# A minibinder interface on an archaeal nucleotidyltransferase domain protein

## The starting design

The starting design was a 76-residue minibinder that rested its first and fourth helices against a polymerase beta nucleotidyltransferase domain-containing protein from a Candidatus Lokiarchaeota archaeon.

Target sequence, possibly a single domain of the protein: MENYDSVNSIRNYSRYWKEKIEKRKQNLQKRRKFLENLANKCSILLKKKYKIKKVYLIGSLVREYKIHETSDIDLVVIGLPDEDYFSALKELYQLLPNGVDIDLITEETASESMKIMIKKNGVLI

Starting binder sequence: DAERAFADAREFFRLLRRRGDEDAGVELGVVEELVPTNGRRFDVRFAFRFRGRPSAFYRAYQILARIAARRAEAAR

This is the structural model for those sequences.
């Protein structure tokens, strides 16, 4: 019959998995803060150099429980001329470290469902 | 102006390749039609070998198409 040592082994496996889940949660929180800081830097650049008045953060960064290890930055900009899009996008990518990606969304290329998402979950930054 | 925007697009895609994302490469080719109406004509040549984020590349295409359309309108 299993004894005290078997109960402790089961308890150690349970603690191991709880610790792994908690460490993953802490790592994802660090990534969220890191990506949020980068998104703010991107917004500052867009506002100063491209005279953008409104920048919304959308996607997994603004939705509870949706961030994961491959999450990236989704920004919606109001008032960016098409002719400046790739210049802006290039400068944003140069600001971002390797392994971080961005989707730069304009109001002219946003789908109707995306416009609803901006209204529902978008965060001005 | 359209020519600057196309040059910027080309440089952006070169930047993606330098970041080591070989699946995001862009090969230039025929992307636009010739529209010879009332002496107006333009030729935009882009070829995308798409391996990255679908929405981001589709958005890039939408932007380029919008620029090309306005260039054609301005040439009237």
């Amino acid at each position: 019959m299993e004894n005290y040592d078997s109960v402790n082994s089961i308890r150690n496996y349970s603690r191991y998995w709880k610790e792994k889940i908690e460490k993953r949660k802490q790592n994802l929180q660090k990534r969220r803060k890191f990506l949020e800081n980068l998104a703010n830097k991107c917004s500052i650049l867009l506002k100063k150099k491209y005279k953008i008045k409104k920048v919304y953060l959308i996607g997994s960064l603004v939705r509870e429980y949706k961030i994961h290890e491959t999450s990236d930055i989704d920004l919606v900009v109001i008032g960016l001329p098409d002719e400046d899009y790739f210049s802006a996008l290039k400068e944003l990518y140069q600001l971002l470290p390797n392994g971080v990606d961005i989707d730069l969304i304009t109001e002219e290329t946003a789908s109707e469902s995306m416009k609803i998402m901006i209204k529902k979950n978008g965060v001005l930054i | 102006d359209a020519e600057r925007a196309f040059a910027d697009a080309r440089e952006f895609f070169r930047l993606l390749r330098r970041r080591g994302d070989e699946d995001a490469g862009v090969e230039l080719g025929v992307v636009e039609e010739l529209v010879p109406t009332n002496g107006r004509r333009f030729d935009v040549r882009f070829a995308f070998r798409f391996r990255g984020r679908p929405s981001a590349f589709y958005r890039a295409y939408q932007i380029l198409a919008r620029i090309a359309a306005r260039r054609a309108e301005a040439a009237r």

All structures were computer models, and effects on binding were predicted from them rather than measured.

Both helices converged on target Phe86, surrounding it with binder Asp8, Ala9, Phe12, Phe13, Ala60, Ile63 and Leu64. Helix 1 continued over target Leu89, Lys90 and Tyr93. Acidic groups flanked this largely hydrophobic centre: binder Arg66 and Arg70 met the edge formed by target Asp82 and Glu83, while binder Arg53 and Arg59 paired with Asp103 on a target strand.

## The hydrophobic centre and the acidic strand

The first mutant, Leu16Met/Ile63Val/Leu64Val/Ile67Leu, was predicted to bind better than the starting design. Binder Met16 stayed on target Tyr93, and Val64 on target Phe86. The shorter Val63 gave up target Thr109 but kept Asp82, Tyr85 and Phe86, while Leu67 reached target Glu83 as well as Asp82. These conservative swaps may have refined the fit, though none could be credited individually. All were carried forward.

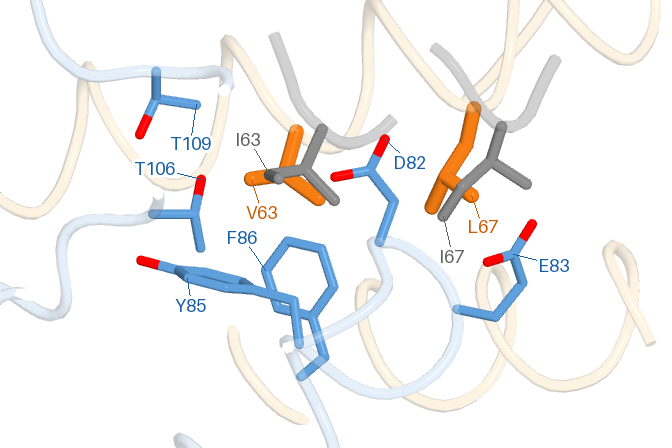
Ile63Val and Ile67Leu near target Asp82, Glu83, Tyr85, Phe86 and Thr109, with old side chains in gray, new ones in orange and target residues in blue. Throughout, dashed lines are the polar contacts of just the one model drawn; only those that persist from model to model count as bonds in the text.

Pro36Gly/Ala56Arg/Tyr58Arg came out ahead of that design in the prediction. Binder Ala56 had only grazed the target, whereas Arg56 formed a salt bridge with target Asp101. Positions 36 and 58 made no lasting contact before or after, so the new charge pair was the likeliest explanation. This mutant became the best design so far.

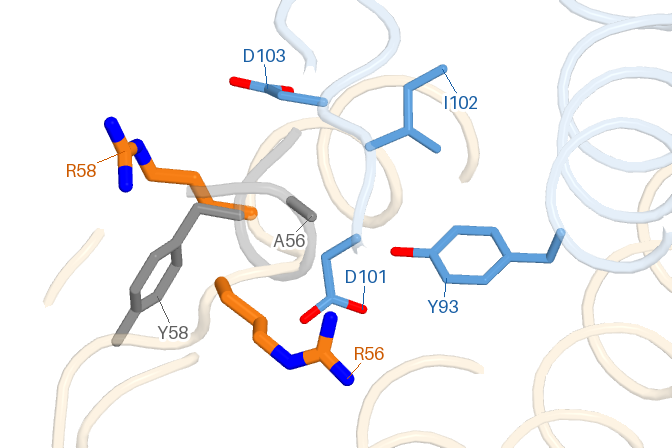
Ala56Arg and Tyr58Arg, shown with target Tyr93, Asp101, Ile102 and Asp103.

## Along the two contact helices

Ala5Tyr/Phe12Met/Arg59Lys/Arg66Leu was predicted to impair binding severely and was not kept. The mutant could not be placed reliably on the target, leaving only the old contacts as a guide. The swaps removed the Phe12 ring, which had spanned target Phe86, Leu89, Lys90 and Tyr93, and the Arg66 charge that had paired with target Asp82. Either loss could have mattered, as could the other swaps.

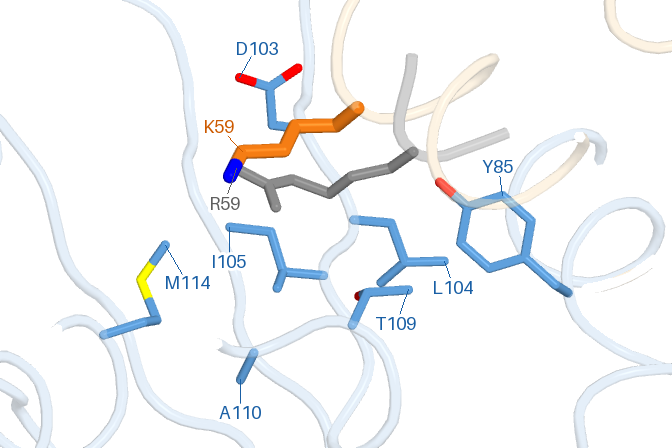
Arg59Lys beside target Asp103, Ile105, Thr109 and Met114.

For Met16Leu/Arg19Tyr/Gln62Asn, the predicted effect was strongly negative. Leu16 hardly reached target Tyr93, Tyr19 lost the arginine's hydrogen bond to that residue's backbone, and the shorter Asn62 no longer rested on target Thr109. Both helices appeared to have loosened their hold, and the swaps were dropped.

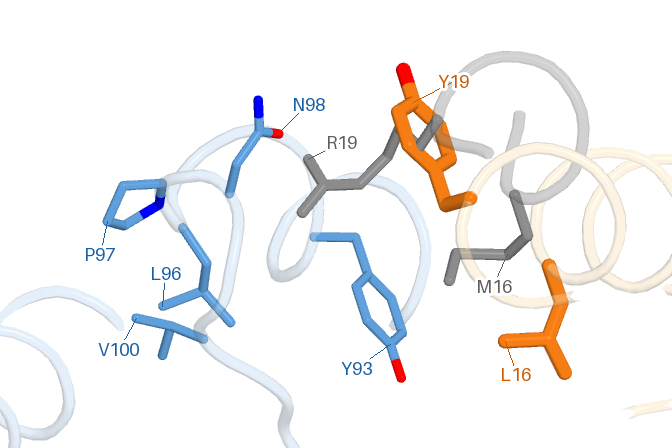
Arg19Tyr and Met16Leu near target Tyr93, Leu96, Pro97 and Val100.

Asp8Asn/Gln62Ala/Leu67Phe came out far behind the best design so far in the prediction. Phe67 preserved the contacts with target Asp82 and Glu83, but Asn8 only brushed target Phe86, and Ala62 scarcely met target Thr109. Binder Ala5 and Arg70 also lost packing on the acidic edge, perhaps because the bulky ring disturbed its neighbours.

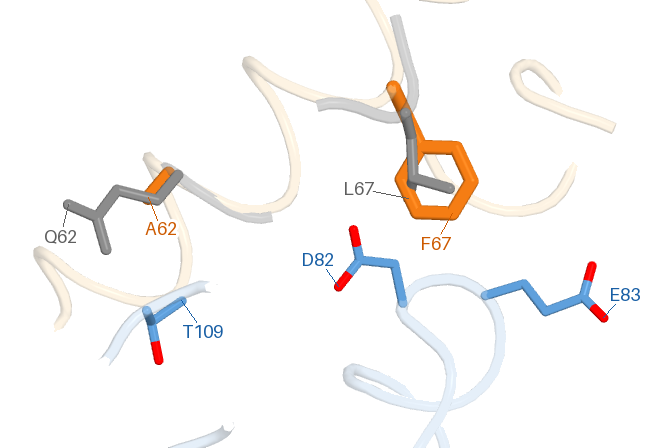
Leu67Phe and Gln62Ala with target Asp82, Glu83 and Thr109.

The mutant Phe12Leu/Arg19Leu/Ala60Met/Arg66Tyr was predicted to bind much worse. No dependable model of the complex emerged, so the cause remained uncertain. The swaps changed the shapes facing target Phe86 while removing the arginines that had held the target's Tyr93 backbone and Asp82.

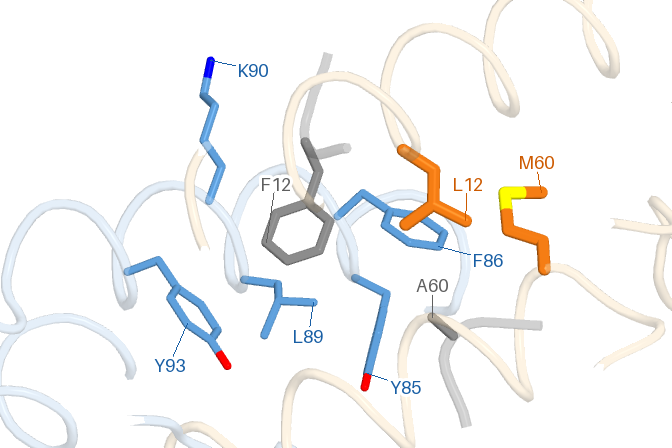
Phe12Leu and Ala60Met, overlaid on the earlier design's pose, with target Phe86, Leu89, Lys90 and Tyr93.

Arg56Ala/Phe57Gln had a negative predicted effect. Ala56 lay against target Asp103 but could not replace the salt bridge to Asp101, and position 57 held no steady contact in either form. This reversal supported a role for binder Arg56, which was retained, although the accompanying swap prevented a clean test.

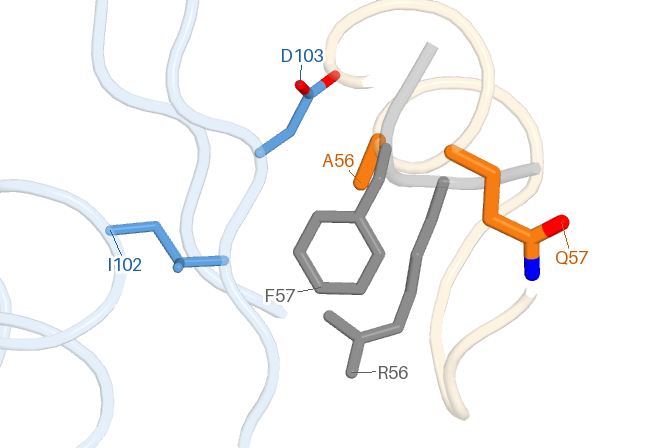
Arg56Ala and Phe57Gln near target Ile102 and Asp103, with the old binder overlaid on the new pose.

With Phe57Pro/Gln62Ala/Arg71Leu/Ala74Glu, the binder was predicted to bind far worse. Of the replaced residues, only Gln62 had consistently touched the target, at Thr109, and the mutant's own placement was unreliable. Proline lacks the backbone NH used in helical hydrogen bonding, so Pro57 may have distorted helix 4.

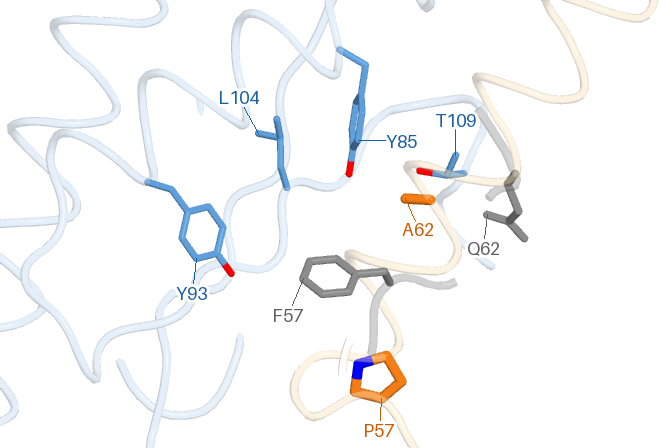
Gln62Ala and Phe57Pro, superimposed on the earlier design's pose, with target Tyr85, Tyr93, Leu104 and Thr109.

## Target Phe86 and the charged margins

Asp8Ala/Ala9Leu/Leu67Met/Arg70Gln was predicted to impair binding greatly. Binder Ala8 and Leu9 both touched target Phe86, but binder Phe12 no longer did, suggesting that the leucine had crowded it out. Met67 also lost target Glu83, and the neutral Gln70 gave up the salt bridges to target Asp82 and Glu83.

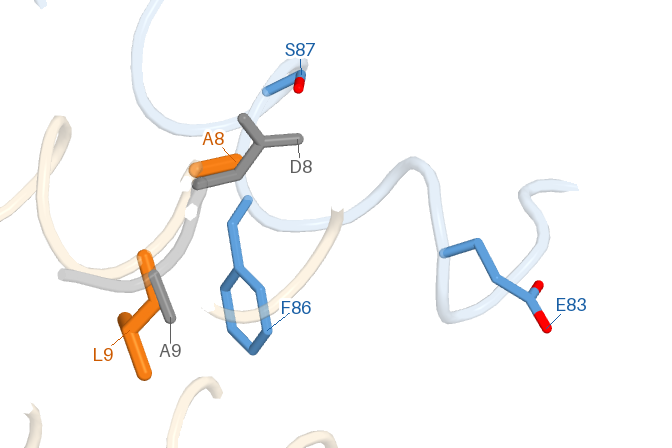
Asp8Ala and Ala9Leu beside target Glu83, Phe86 and Ser87.

In the prediction, Ala9Tyr/Glu11Tyr/Arg59Asp/Arg66Tyr came out far behind the best design so far. Its contacts could not be assigned with confidence. The swaps put a large ring where alanine had met target Phe86 and removed the side chains paired with target Lys90, Asp103 and Asp82 at positions 11, 59 and 66, so both crowding and lost charge pairing were plausible causes.

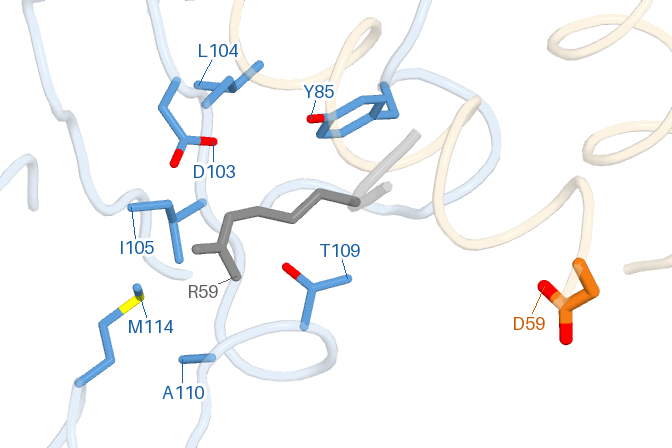
Arg59Asp, overlaid on the earlier design's pose, near target Asp103, Ile105, Thr109 and Met114.

The predicted effect of Ala9Pro/Glu11Lys/Leu67Ile was large and negative. The binder shifted on the target: Pro9 left target Phe86, Lys11 could not keep the salt bridge to target Lys90, and Ile67 held target Asp82 but not Glu83. A proline within helix 1 and a charge reversal next to a target lysine could each have unseated that helix.

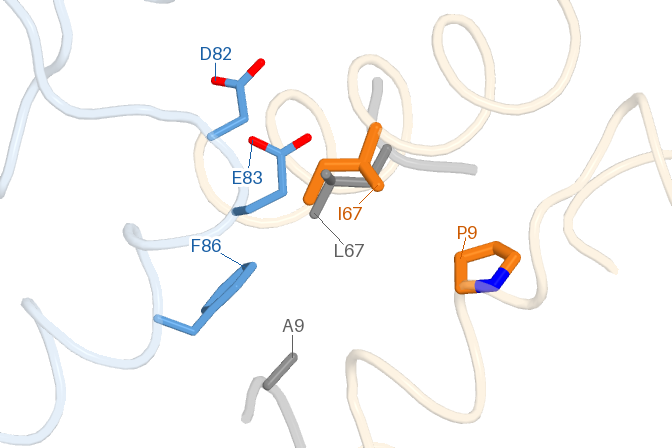
Leu67Ile and Ala9Pro with target Asp82, Glu83 and Phe86.

Arg59Glu/Leu67Asn left predicted binding essentially unchanged. Glu59 lost the salt bridge to target Asp103 and the hydrogen bond to the Thr109 backbone, yet still lay against target Ile105 and Thr109. Asn67 gained a hydrogen bond to the backbone of target Asp82. Either Arg59 mattered less than its contacts suggested, or gains elsewhere offset its loss. The mutant was not adopted.

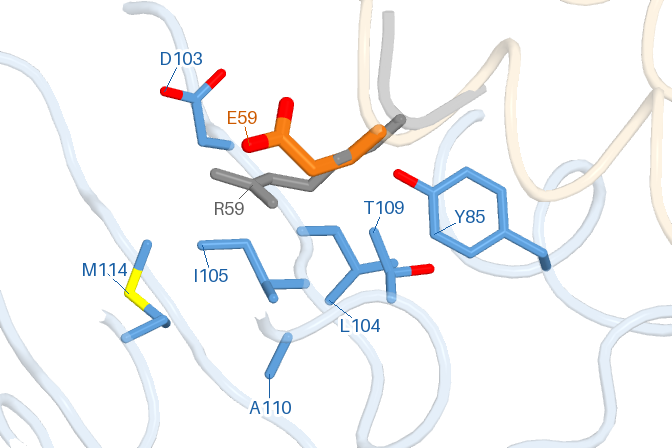
Arg59Glu among target Asp103, Ile105, Thr109 and Met114.

Ala9Leu/Phe57Met was predicted to bind much worse than the best design so far. Once again Leu9 touched target Phe86 while binder Phe12 lost it. Since position 57 stayed out of the interface, this was the clearest hint that position 9 needed to be small, though an effect of Met57 on the binder's fold could not be excluded.

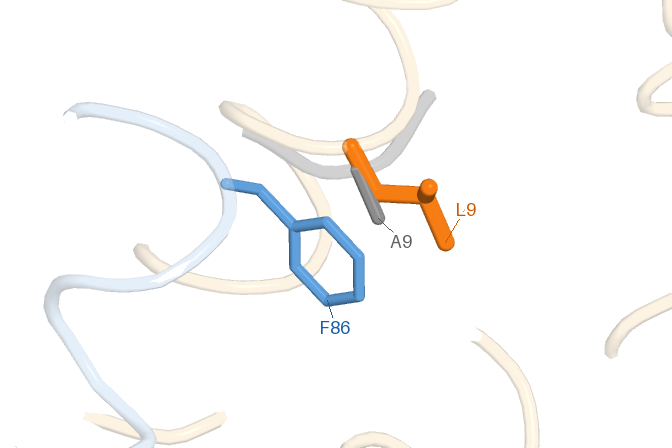
Ala9Leu next to target Phe86.

Ala9Val/Phe13Tyr/Arg66Ser had a strongly negative predicted effect. Val9 remained on target Phe86, Tyr13 made no stable contact, and the short Ser66 reached neither target Asp82 nor Glu108. Binder Arg56 also lost its salt bridge to target Asp101, and Arg59 its hold on target Thr109, suggesting a disturbance along helix 4.

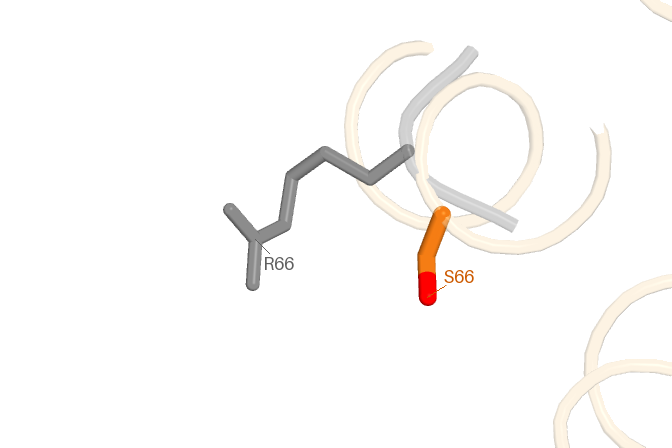
Arg66Ser, with the old binder overlaid on the new pose and no target residue near enough to be drawn.

Ala9Gln/Arg70Leu came out behind in the prediction. Gln9 still met target Phe86, but Leu70 lost the arginine's packing and its salt bridges to target Asp82 and Glu83. A hydrocarbon side chain probably offered little to those carboxylates, and the added bulk at position 9 may have contributed. The best design so far remained the second mutant.

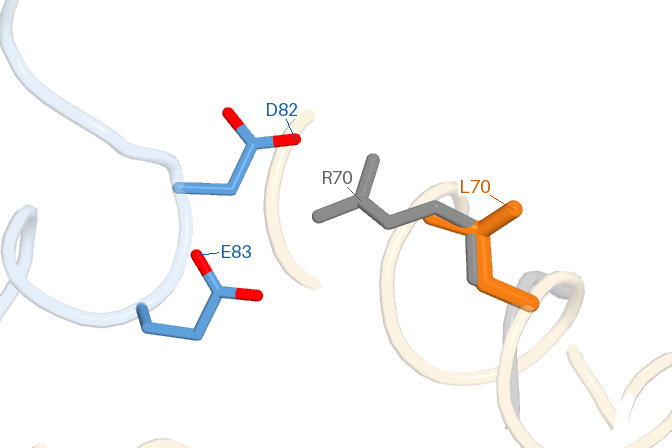
Arg70Leu opposite target Asp82 and Glu83.

## The surface around target Leu89 and Tyr93

Asn38Asp/Ala60Arg was predicted to improve binding. Binder Ala60 had touched only target Phe86. Arg60 kept that contact, extended along target Leu89, and formed hydrogen bonds to target Tyr93 and the backbone of Ile102. Arginine seemed suited to this site because its aliphatic stem could lie on hydrophobic surface while its tip reached polar atoms. Loop residue 38 stayed clear of the interface, making Arg60 the probable, though not isolated, cause. Both swaps entered the best design so far.

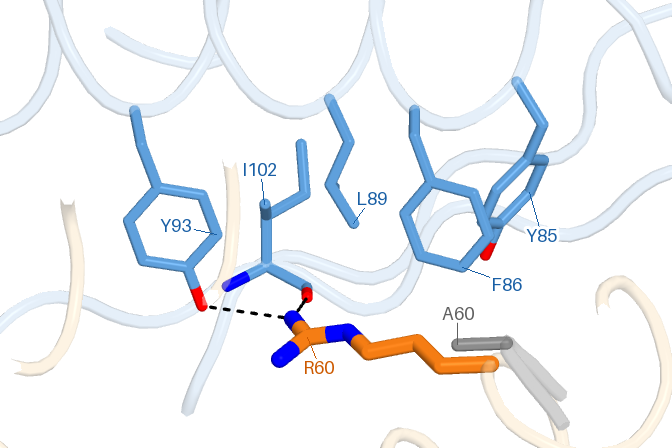
Ala60Arg with target Tyr85, Phe86, Leu89, Tyr93 and Ile102.

Phe12Asp/Arg60Phe/Val64Tyr/Leu67Asp came out far behind that design in the prediction. No trustworthy binding arrangement was found, but the chemistry suggested several problems. Asp12 put a charge where a ring had covered hydrophobic surface, Phe60 could not make the arginine's hydrogen bonds, Tyr64 added bulk by target Phe86, and Asp67 risked repelling target Asp82 and Glu83.

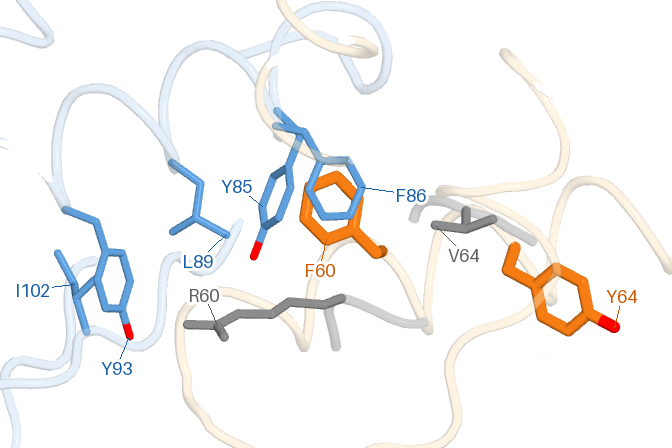
Arg60Phe and Val64Tyr, superimposed on the earlier design's pose, near target Phe86, Leu89, Tyr93 and Ile102.

Asp8His/Phe12Ile/Met16Ile was predicted to impair binding sharply and was discarded. The contacts did not readily explain this, since the new side chains kept their predecessors' partners and His8 added target Ser87. Elsewhere, binder Phe13 left target Phe86, and Ser55 and Arg59 lost hydrogen bonds to target Asp103 and Thr109, respectively, perhaps reflecting a subtly poorer fit.

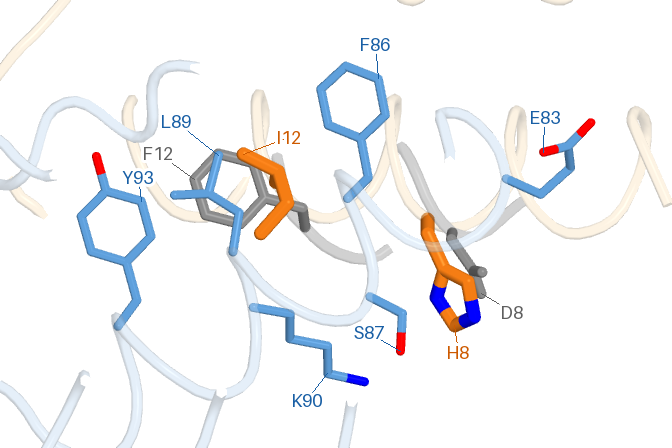
Phe12Ile and Asp8His beside target Phe86, Ser87, Leu89, Lys90 and Tyr93.

## The interface as a whole

The best design overall was the Asn38Asp/Ala60Arg mutant, which also carried Leu16Met/Ile63Val/Leu64Val/Ile67Leu and Pro36Gly/Ala56Arg/Tyr58Arg. Its interface was modelled with confidence, and it was predicted to bind far better than the starting design.

Final binder sequence: DAERAFADAREFFRLMRRRGDEDAGVELGVVEELVGTDGRRFDVRFAFRFRGRPSRFRRRYQVVARLAARRAEAAR

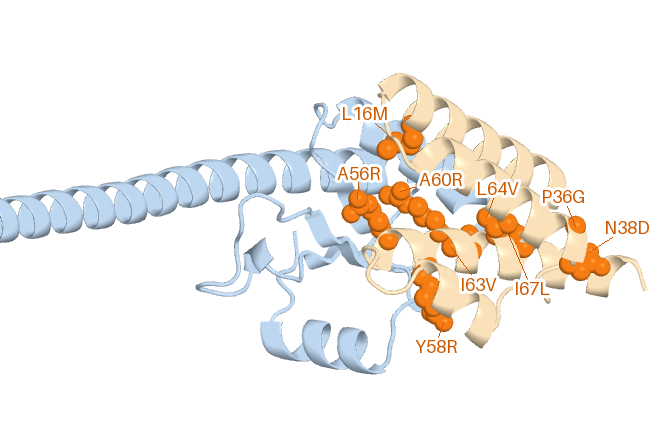
The final complex, with the target in pale blue, the binder in pale orange and side chains that differ from the start as orange spheres.

The predictions favored a close hydrophobic fit around target Phe86, Leu89 and Tyr93, supplied by binder phenylalanine at 12, a small alanine at 9, methionine at 16 and compact valines at 63 and 64. Around this centre they favored binder arginines: at 60 to span hydrophobic surface and polar atoms, at 56 to meet target Asp101, and at 66 and 70 to engage the Asp82 and Glu83 edge. Binder Glu11, Arg19 and Gln62 also appeared worth keeping, whereas positions 59 and 67 tolerated one joint change to glutamate and asparagine.

The predictions disfavored mutants that enlarged binder position 9, replaced Phe12, removed the arginines at the acidic edge or put proline into a contact helix. Because every mutant combined several swaps, these preferences remained inferences about individual positions.